# Antibody mutations at the surface of a multiubiquitin domain

The antibody Fv covered a patch built from two short helical stretches and the loop between them, with neighbouring strands and loops at its rim. This surface, which mixes small hydrophobic side chains with glutamines and aspartates, belongs to a multiubiquitin domain-containing protein from an unclassified Hydrogenophaga. All structures and outcomes here were computed predictions, not laboratory measurements.

Target sequence: MTAENTSAAKDSDRKQVYKITIDKVHFDVLQPLISGAALLQLAGKVPVDQFGVYIKRKGAQPERIGLDEDVDLREPGVEHFVTLPLDQTEG

Starting Fv: VH: DVKLVESGGGLVKPGGSLKLSCAASGFTFSIYPMSWVRQTPEKRLEWVAIINPDGKNKYYSDSVKGRFTISRDNAKNTLYLQMSSLKSEDTAMYYCTRFQRPRDSGSGFDYWGQGTSVTVSS VL: DIQMTQSPASLSASVGETVTITCRASGNILNFLAWYQQKQGKSPQLLVYNANKLADGVPSRFSGSGSGTQYSLKINSLQPEDFGSYYCQHSLSSPWTFGGGTKLEIK

Folding the sequences together gives this model.
């Protein structure tokens, strides 16, 4: 990952707030791209590899977001997420 | 001020049991993931277990799985570690730790207690 | 399991020098990395989280950097109170693991 000054981010994005929900809880995100891992971290679902995070879109089945997969919060319909513990039903 | 105070350590023979407690104050306990981390006599740090804020999701290192149970009582602001079938390898200082709230995108343990010592010895 | 390889295991330096401690993860940890300082006889204290964010109250002479599998802690202008041990730790996937530690001795 390149660090400073090589970002494609524009000044117009530096104060924009993206309002999302994760499991019906409201969060503010200050950048347009957020990974599945970062969504789980934001929701307090740790260790993050023990949970799935899914985007809910109108008219579609929820789709799983990979831990290293970014979603773009600027896209229409990218605002509601749900999480699910993985393999926690054992004994 | 955030404060974590462990108790319940001691000397125990192999195969024995102990229950550790951690009294928390100075923060809203019920919204933080809580964890136990131990430090061996060789000064290696080993994560032991973590429990999510609601107490329902628990995760363990392989070395303690099946022998240790992490739990919490949010009404009493207390974290627990029930240890059974203790081995000499479990000898360590046991720290109660708080995991960062993710609103700051936290990836670490931001508060540690003073620790309680567990010695497993014949 | 992701293993953390920390180097050097020990380090001697003079007040005023700049030192760097490194951690290598055996797989990508997506910047889910923390650094801790442990002074003699004390509990660890968080220095850096998310690879490059300073914890509250940590002096600005500390900085973290890196991504993927390679991470570093840098201490500029070393002070006598910086003596102690330093540990990295990843918090991405279970099990969470620590590096083996670096003992920093001030000449």
């Amino acid at each position: 990952m390149t660090a400073e000054n090589t970002s494609a981010a524009k000044d117009s994005d530096r104060k924009q707030v993206y309002k999302i929900t994760i499991d019906k809880v409201h969060f503010d995100v200050l950048q347009p791209l957020i990974s599945g891992a970062a969504l789980l971290q934001l929701a307090g679902k740790v260790p993050v590899d023990q949970f799935g995070v899914y985007i809910k879109r109108k008219g579609a089945q929820p789709e799983r977001i990979g831990l290293d997969e970014d979603v773009d919060l600027r896209e229409p319909g990218v605002e509601h997420f749900v999480t699910l513990p993985l393999d926690q039903t054992e004994g | 001020d955030v404060k974590l105070v462990e108790s319940g350590g001691g000397l125990v023979k192999p195969g024995g049991s102990l229950k550790l407690s951690c009294a928390a104050s100075g923060f809203t306990f019920s919204i933080y993931p809580m964890s136990w981390v131990r430090q061996t006599p060789e000064k290696r740090l080993e994560w032991v277990a973590i429990i999510n804020p609601d107490g329902k999701n628990k995760y363990y290192s392989d070395s303690v799985k099946g022998r240790f149970t992490i739990s919490r009582d949010n009404a009493k602001n207390t974290l627990y570690l029930q240890m059974s079938s203790l081995k000499s390898e479990d000898t360590a200082m046991y720290y109660c730790t708080r995991f960062q709230r993710p609103r700051d995108s936290g990836s670490g343990f931001d508060y540690w207690g003073q620790g309680t010592s567990v010695t497993v010895s014949s | 399991d992701i293993q953390m390889t920390q180097s050097p295991a020990s380090l001697s330096a003079s007040v005023g020098e700049t030192v760097t401690i490194t951690c290598r993860a055996s797989g990508n940890i997506l910047n889910f990395l923390a650094w801790y300082q442990q002074k003699q006889g004390k509990s660890p204290q968080l220095l850096v989280y998310n690879a490059n964010k300073l914890a509250d109250g940590v002096p600005s002479r500390f900085s973290g950097s890196g991504s993927g599998t390679q991470y570093s802690l840098k201490i500029n202008s070393l002070q006598p109170e910086d003596f102690g041990s330093y540990y990295c730790q990843h918090s991405l996937s279970s099990p969470w693991t620590f590096g083996g530690g670096t003992k920093l001795e001030i000449k």

Numbering is sequential along each chain, without an antibody numbering scheme. Each design was made from and compared with the working design, the best so far.

## Design 1

Heavy-chain K58S/Y59G with light-chain L30M made predicted binding far weaker. Heavy-chain Y59 in CDR-H2 had rested on target P47, Q50 and F51, and light-chain L30 in CDR-L1 on target L67 and D68, while heavy-chain K58 had no stable contact. The variant could not be placed confidently. Losing the broad tyrosine ring was a plausible cause, though it was not tested alone.

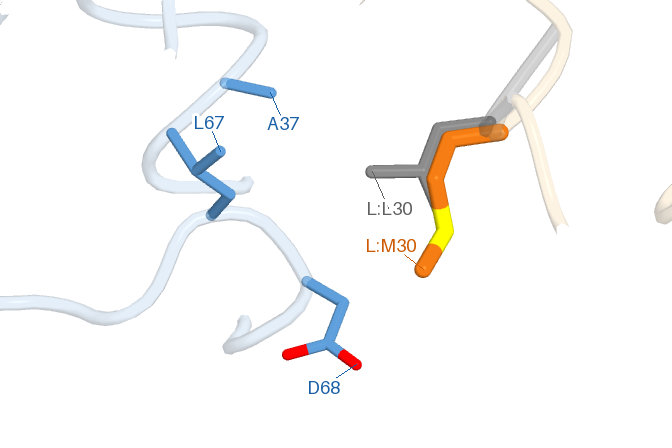
Light-chain L30M is overlaid on the earlier pose near target A37, L67 and D68, with the old side chain gray, the new one orange and target residues blue. Dashes in these pictures mark polar contacts in a single prediction; the discussion ignores those that don't recur across predictions.

## Design 2

Light-chain N31F reduced predicted binding. Neither residue made a lasting target contact from this CDR-L1 position, so the contacts did not explain the drop. The added hydrophobic ring found no steady partner on the target.

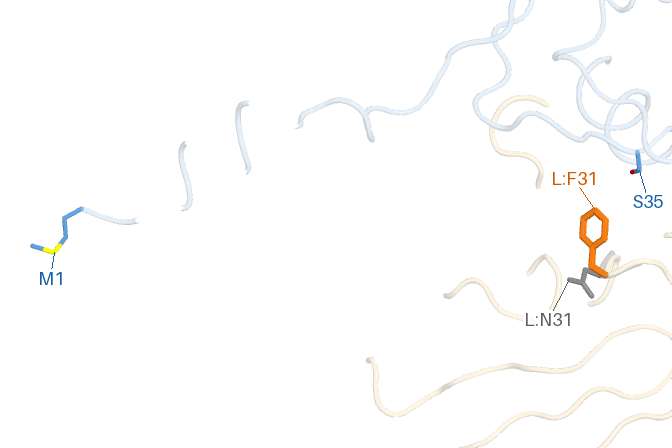
Light-chain N31F is shown with target M1 and S35.

## Design 3

Heavy-chain F99W left predicted binding about unchanged. The larger CDR-H3 ring kept its contact with target V46 and also reached Q41. However, heavy-chain S105 and light-chain N50 lost their hydrogen bonds to that glutamine, and light-chain L92 stopped packing against target V48. Gains and losses may have cancelled.

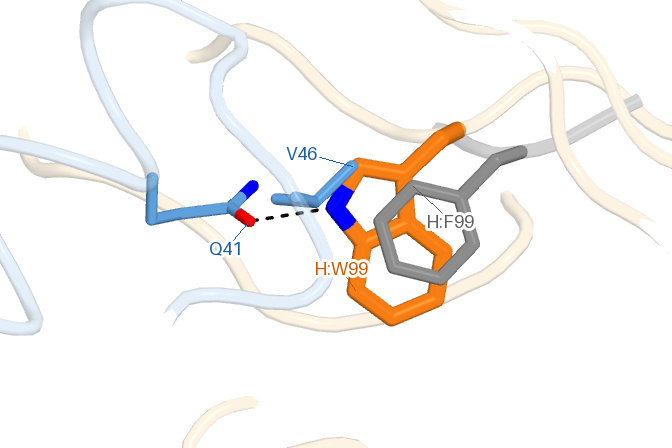
Heavy-chain F99W is shown with target Q41 and V46.

## Design 4

Light-chain F32W/L92G/S93G had a strongly negative predicted effect. Light-chain F32 had covered target A37, Q41 and V48. In CDR-L3, L92 had met target V48 through packing and a backbone hydrogen bond, and S93 had touched target D49. No reliable pose remained. Adjacent glycines may have loosened the loop, but the tryptophan could also have contributed.

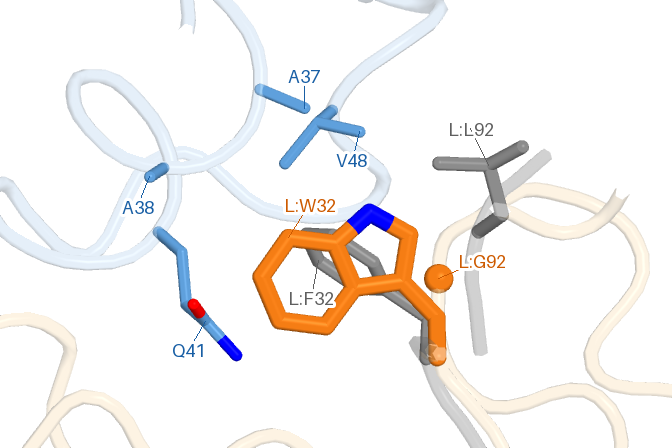
Light-chain F32W/L92G is overlaid on the earlier pose beside target A37, A38, Q41 and V48.

## Design 5

With heavy-chain P102Q and light-chain F32I/S93F, predicted binding was essentially unchanged. Heavy-chain Q102 gave up the proline's contact with target G44 and only grazed L42. Light-chain I32 merely brushed target A37 and Q41, while F93 still met target D49. Hydrogen bonds to target Q41 were lost, perhaps offset as heavy-chain R101 bonded to the target L42 backbone and heavy-chain P33 reached G44.

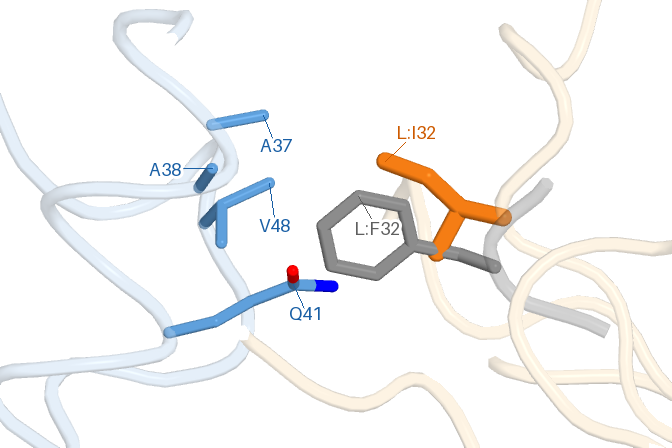
Light-chain F32I is shown with target A37, A38, Q41 and V48.

## Design 6

Heavy-chain S105G improved predicted binding and became the working design. The CDR-H3 serine had packed against target Q41 and hydrogen-bonded to it through the backbone, whereas glycine hardly touched it. Heavy-chain P102 gained target V46, but light-chain N50 lost its bond to Q41, and light-chain L92 and S94 lost packing. These contacts did not readily explain the gain; glycine may have let the loop settle more comfortably.

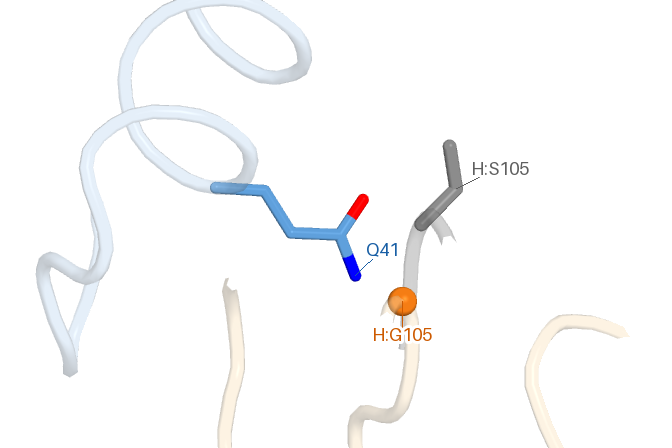
Heavy-chain S105G is shown with target Q41.

## Design 7

Light-chain L30N/N50H/S93K scored below the working design. Light-chain N30 replaced packing on target L67 and D68 with a hydrogen bond to D68, and H50 lost the slight contact with target Q41. Light-chain K93 touched target D49 without forming a salt bridge. The pose shifted, and heavy-chain P102 left target Q41, G44 and V46. New heavy-chain contacts with that target loop apparently did not compensate.

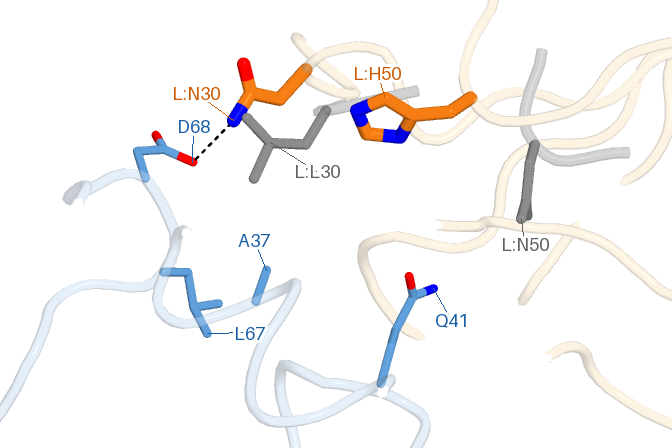
Light-chain L30N/N50H is shown with target A37, Q41, L67 and D68.

## Design 8

Predicted binding was much weaker with heavy-chain Y59L and light-chain F32I/N50L, and the pose became uncertain. The mutations removed the heavy-chain ring on target P47 and Q50, the light-chain ring on target A37, Q41 and V48, and an asparagine near Q41. F32I had been tolerated in design 5, which cast suspicion on Y59L without excluding N50L or the combination.

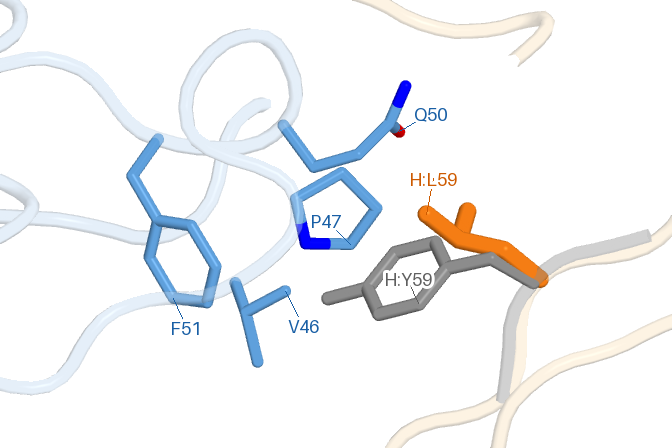
Heavy-chain Y59L is overlaid on the earlier pose beside target V46, P47, Q50 and F51.

## Design 9

Light-chain W96Y sharply reduced predicted binding. The CDR-L3 tryptophan had spanned target V46 and P47, but tyrosine reached only P47. Aromatic character alone was insufficient: the wider indole seemed necessary to cover both hydrophobic residues.

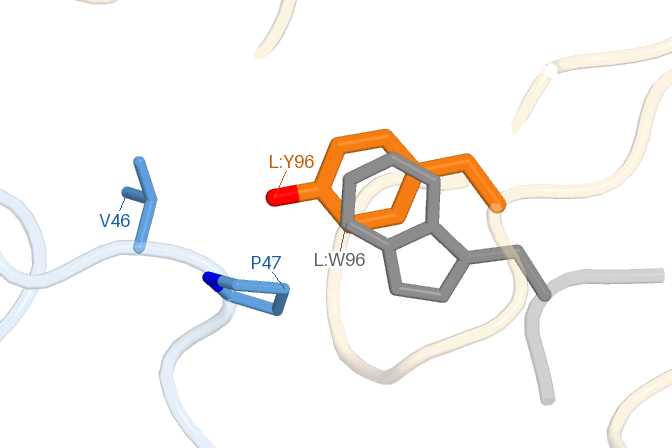
Light-chain W96Y is shown with target V46 and P47.

## Design 10

The predicted effect of heavy-chain F99M was strongly negative. Methionine still touched target V46, but heavy-chain P33 no longer did. Since tryptophan had been tolerated here, a rigid ring probably supported the pocket around the valine better than a flexible chain.

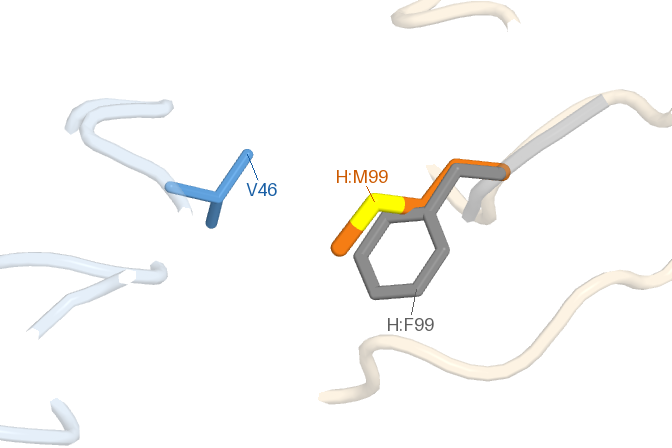
Heavy-chain F99M is shown with target V46, the old binder overlaid on the new pose.

## Design 11

Heavy-chain G106N with light-chain F32W/S94G weakened predicted binding. Local contacts changed little: heavy-chain N106 still skimmed target Q41, light-chain W32 covered the same residues as phenylalanine, and light-chain G94 kept the backbone hydrogen bond to target D49. Elsewhere CDR-H2 gained contacts, while heavy-chain P102 lost target G44 and V46 and light-chain L30 lost target L67. No one mutation could be blamed.

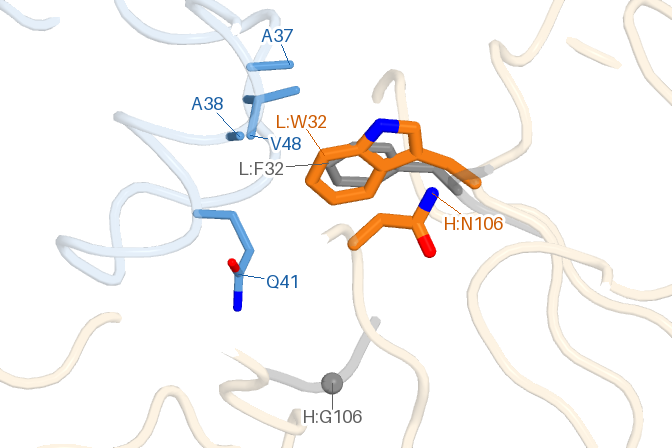
Light-chain F32W and heavy-chain G106N are shown with target A37, A38, Q41 and V48.

## Design 12

Heavy-chain I50F/R103L with light-chain S93Q scored far below the working design. Heavy-chain F50 added target V46 to the isoleucine's P47 contact, but heavy-chain P33 lost V46, suggesting crowding. Heavy-chain L103 met target M1 instead of lying loosely along Q41 to G44, and light-chain Q93 stayed on target D49. Either heavy-chain mutation was a plausible contributor.

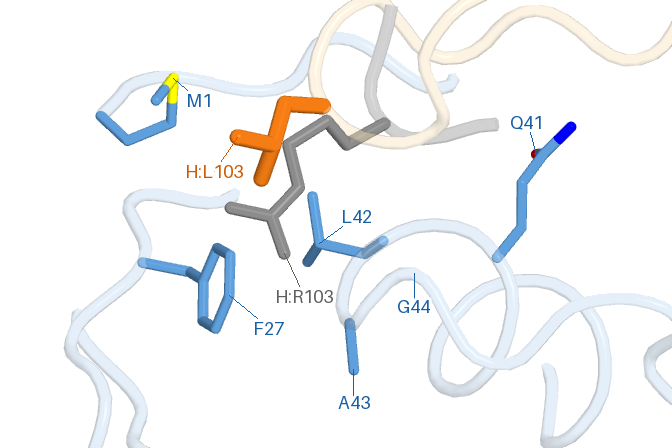
Heavy-chain R103L is shown with target M1, F27 and Q41 to G44.

## Design 13

Heavy-chain R103E/G105N with light-chain W96L greatly reduced predicted binding, leaving no dependable pose. Both heavy-chain positions had only light contact around target Q41, whereas the light-chain tryptophan had covered target V46 and P47. Design 9 made its loss a likely cause, although the charge reversal and the replaced glycine may also have mattered.

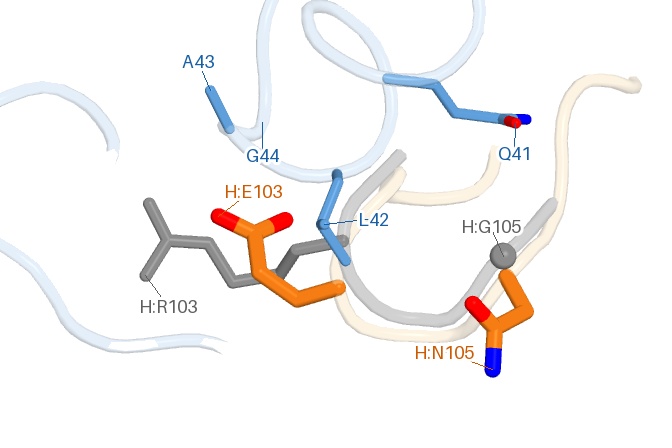
Heavy-chain R103E/G105N is overlaid on the earlier pose beside target Q41 to G44.

## Design 14

Heavy-chain R103Q/G105T with light-chain S94H scored about level with the working design. Heavy-chain Q103 formed a backbone hydrogen bond with target Q41 and packed against G44, while T105 stayed marginal. Heavy-chain N52 gained a bond to the target V46 backbone. Light-chain H94 kept its bond to target D49, as expected for an interaction made through the main chain.

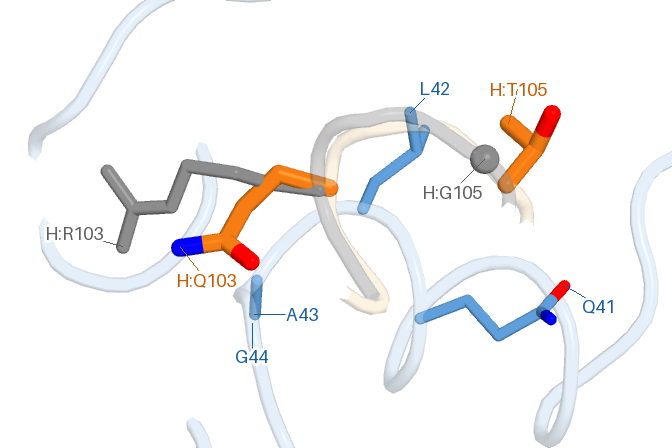
Heavy-chain R103Q/G105T is shown with target Q41 to G44.

## Design 15

Light-chain F32G made predicted binding far weaker, with no confident placement on the target. Glycine left no side chain to cover target A37, Q41 and V48. Given the tolerance of isoleucine in design 5, the position seemed to need hydrophobic bulk, though not necessarily a ring.

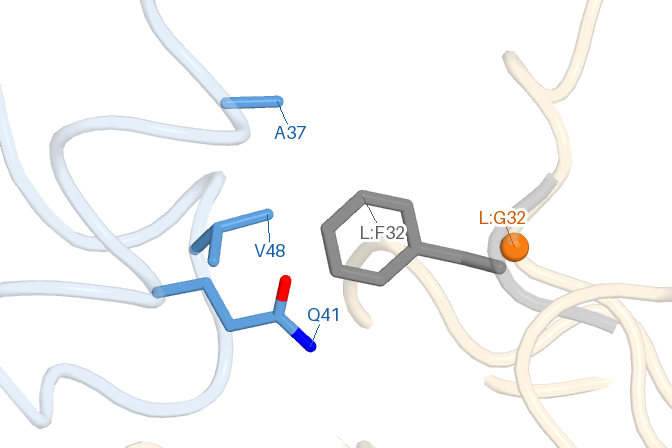
Light-chain F32G is overlaid on the earlier pose beside target A37, Q41 and V48.

## Design 16

Heavy-chain P102Y with light-chain L30R/F32M made predicted binding stronger and became the working design. The pose shifted. Heavy-chain Y102 only brushed target L42, giving up the proline's contacts with Q41, G44 and V46. Light-chain M32 retained just target V48, and R30 lost target L67 but packed against D68, whose charge may have suited it.

On the heavy chain, I50 left target P47, while P33 gained G44, N57 reached F51, and the K58 backbone bonded to Q88. Heavy-chain R103 now formed a salt bridge with target D28. The gain probably came from this repositioning, and no single mutation could be credited.

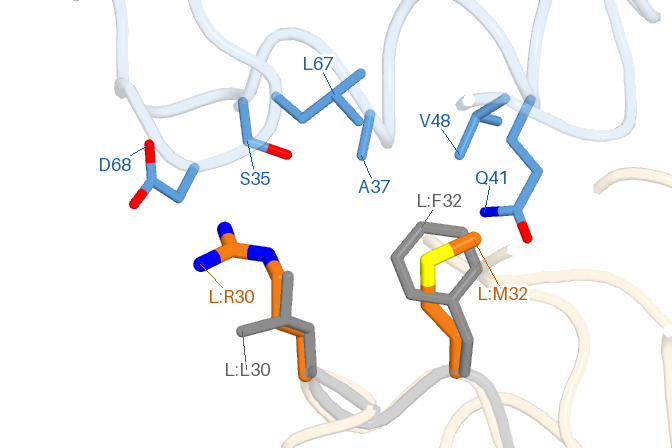
Light-chain L30R/F32M is shown with target A37, Q41, V48, L67 and D68, the old binder overlaid on the new pose.

## Design 17

Heavy-chain R103E/S107D with light-chain R30K had a large negative predicted effect and changed the pose. Heavy-chain R103 had paired with target D28 and bonded to the target L30 backbone, and heavy-chain S107 had hydrogen-bonded to target Q41. Neither acidic replacement held a contact, and repulsion from D28 plausibly contributed. Light-chain K30 lay near the like-charged target R74, having lost D68.

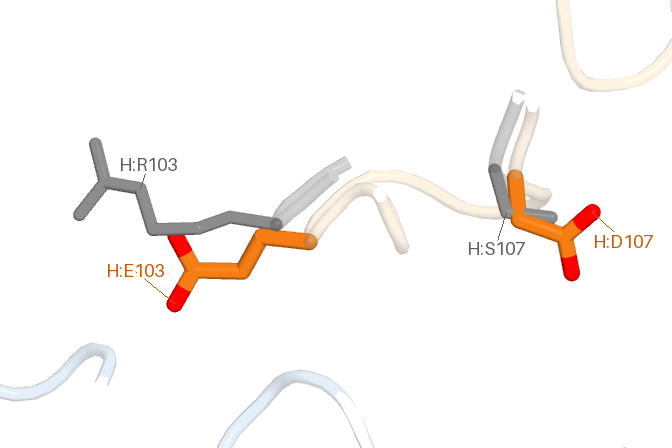
Heavy-chain R103E/S107D is shown with the old binder overlaid on the new pose and no target residue near enough to draw.

## Design 18

Light-chain L92V left predicted binding about the same and was not kept. Leucine had only skimmed target P47, V48 and D49, and valine skimmed just V48, so little packing seemed at stake. Heavy-chain I50 regained target P47, while heavy-chain Y59 lost its hydrogen bond to target Q88.

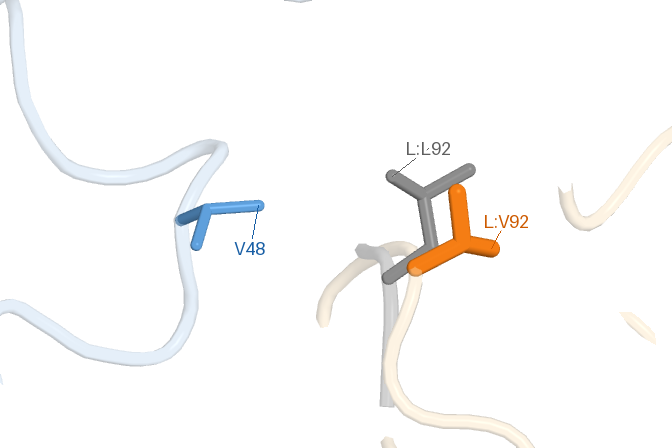
Light-chain L92V is shown with target V48.

## The resulting complex

Design 16 was the best overall, carrying heavy-chain P102Y/S105G and light-chain L30R/F32M. Its predicted binding was far stronger than the starting Fv's, and its interface was modelled with confidence.

Final Fv: VH: DVKLVESGGGLVKPGGSLKLSCAASGFTFSIYPMSWVRQTPEKRLEWVAIINPDGKNKYYSDSVKGRFTISRDNAKNTLYLQMSSLKSEDTAMYYCTRFQRYRDGGSGFDYWGQGTSVTVSS VL: DIQMTQSPASLSASVGETVTITCRASGNIRNMLAWYQQKQGKSPQLLVYNANKLADGVPSRFSGSGSGTQYSLKINSLQPEDFGSYYCQHSLSSPWTFGGGTKLEIK

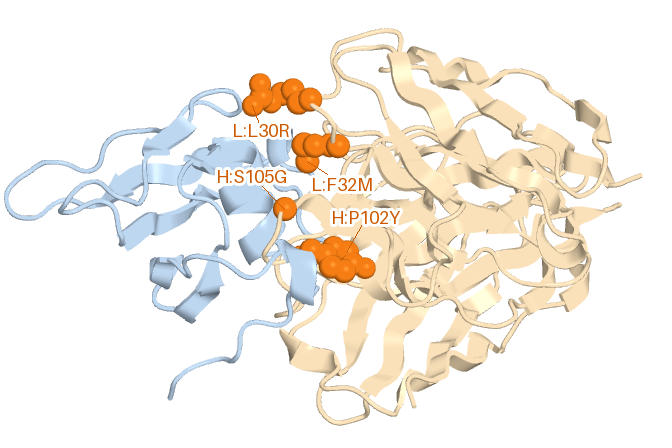
The whole final complex is shown with the target pale blue, the binder pale orange and the mutated side chains as orange spheres.

## What this target wants

The predictions favored aromatic cover over target V46 and P47: tryptophan at light-chain 96, and phenylalanine or tryptophan at heavy-chain 99. They also supported tyrosine at heavy-chain 59, although its replacements were only tested in combinations. Target V48 was best served by a substantial hydrophobic side chain at light-chain 32, while target D49 took a backbone hydrogen bond from light-chain 94.

At the rim, the favored pose placed heavy-chain R103 against target D28, heavy-chain S107 against Q41 and light-chain R30 beside D68. Glycine was preferred to serine at heavy-chain 105, despite making less contact.

The predictions argued against shrinking the central aromatics, stripping light-chain 32 of its side chain, or adding a ring at light-chain 31. Less certainly, they disfavored extra bulk at heavy-chain 50 and acidic CDR-H3 residues facing target D28.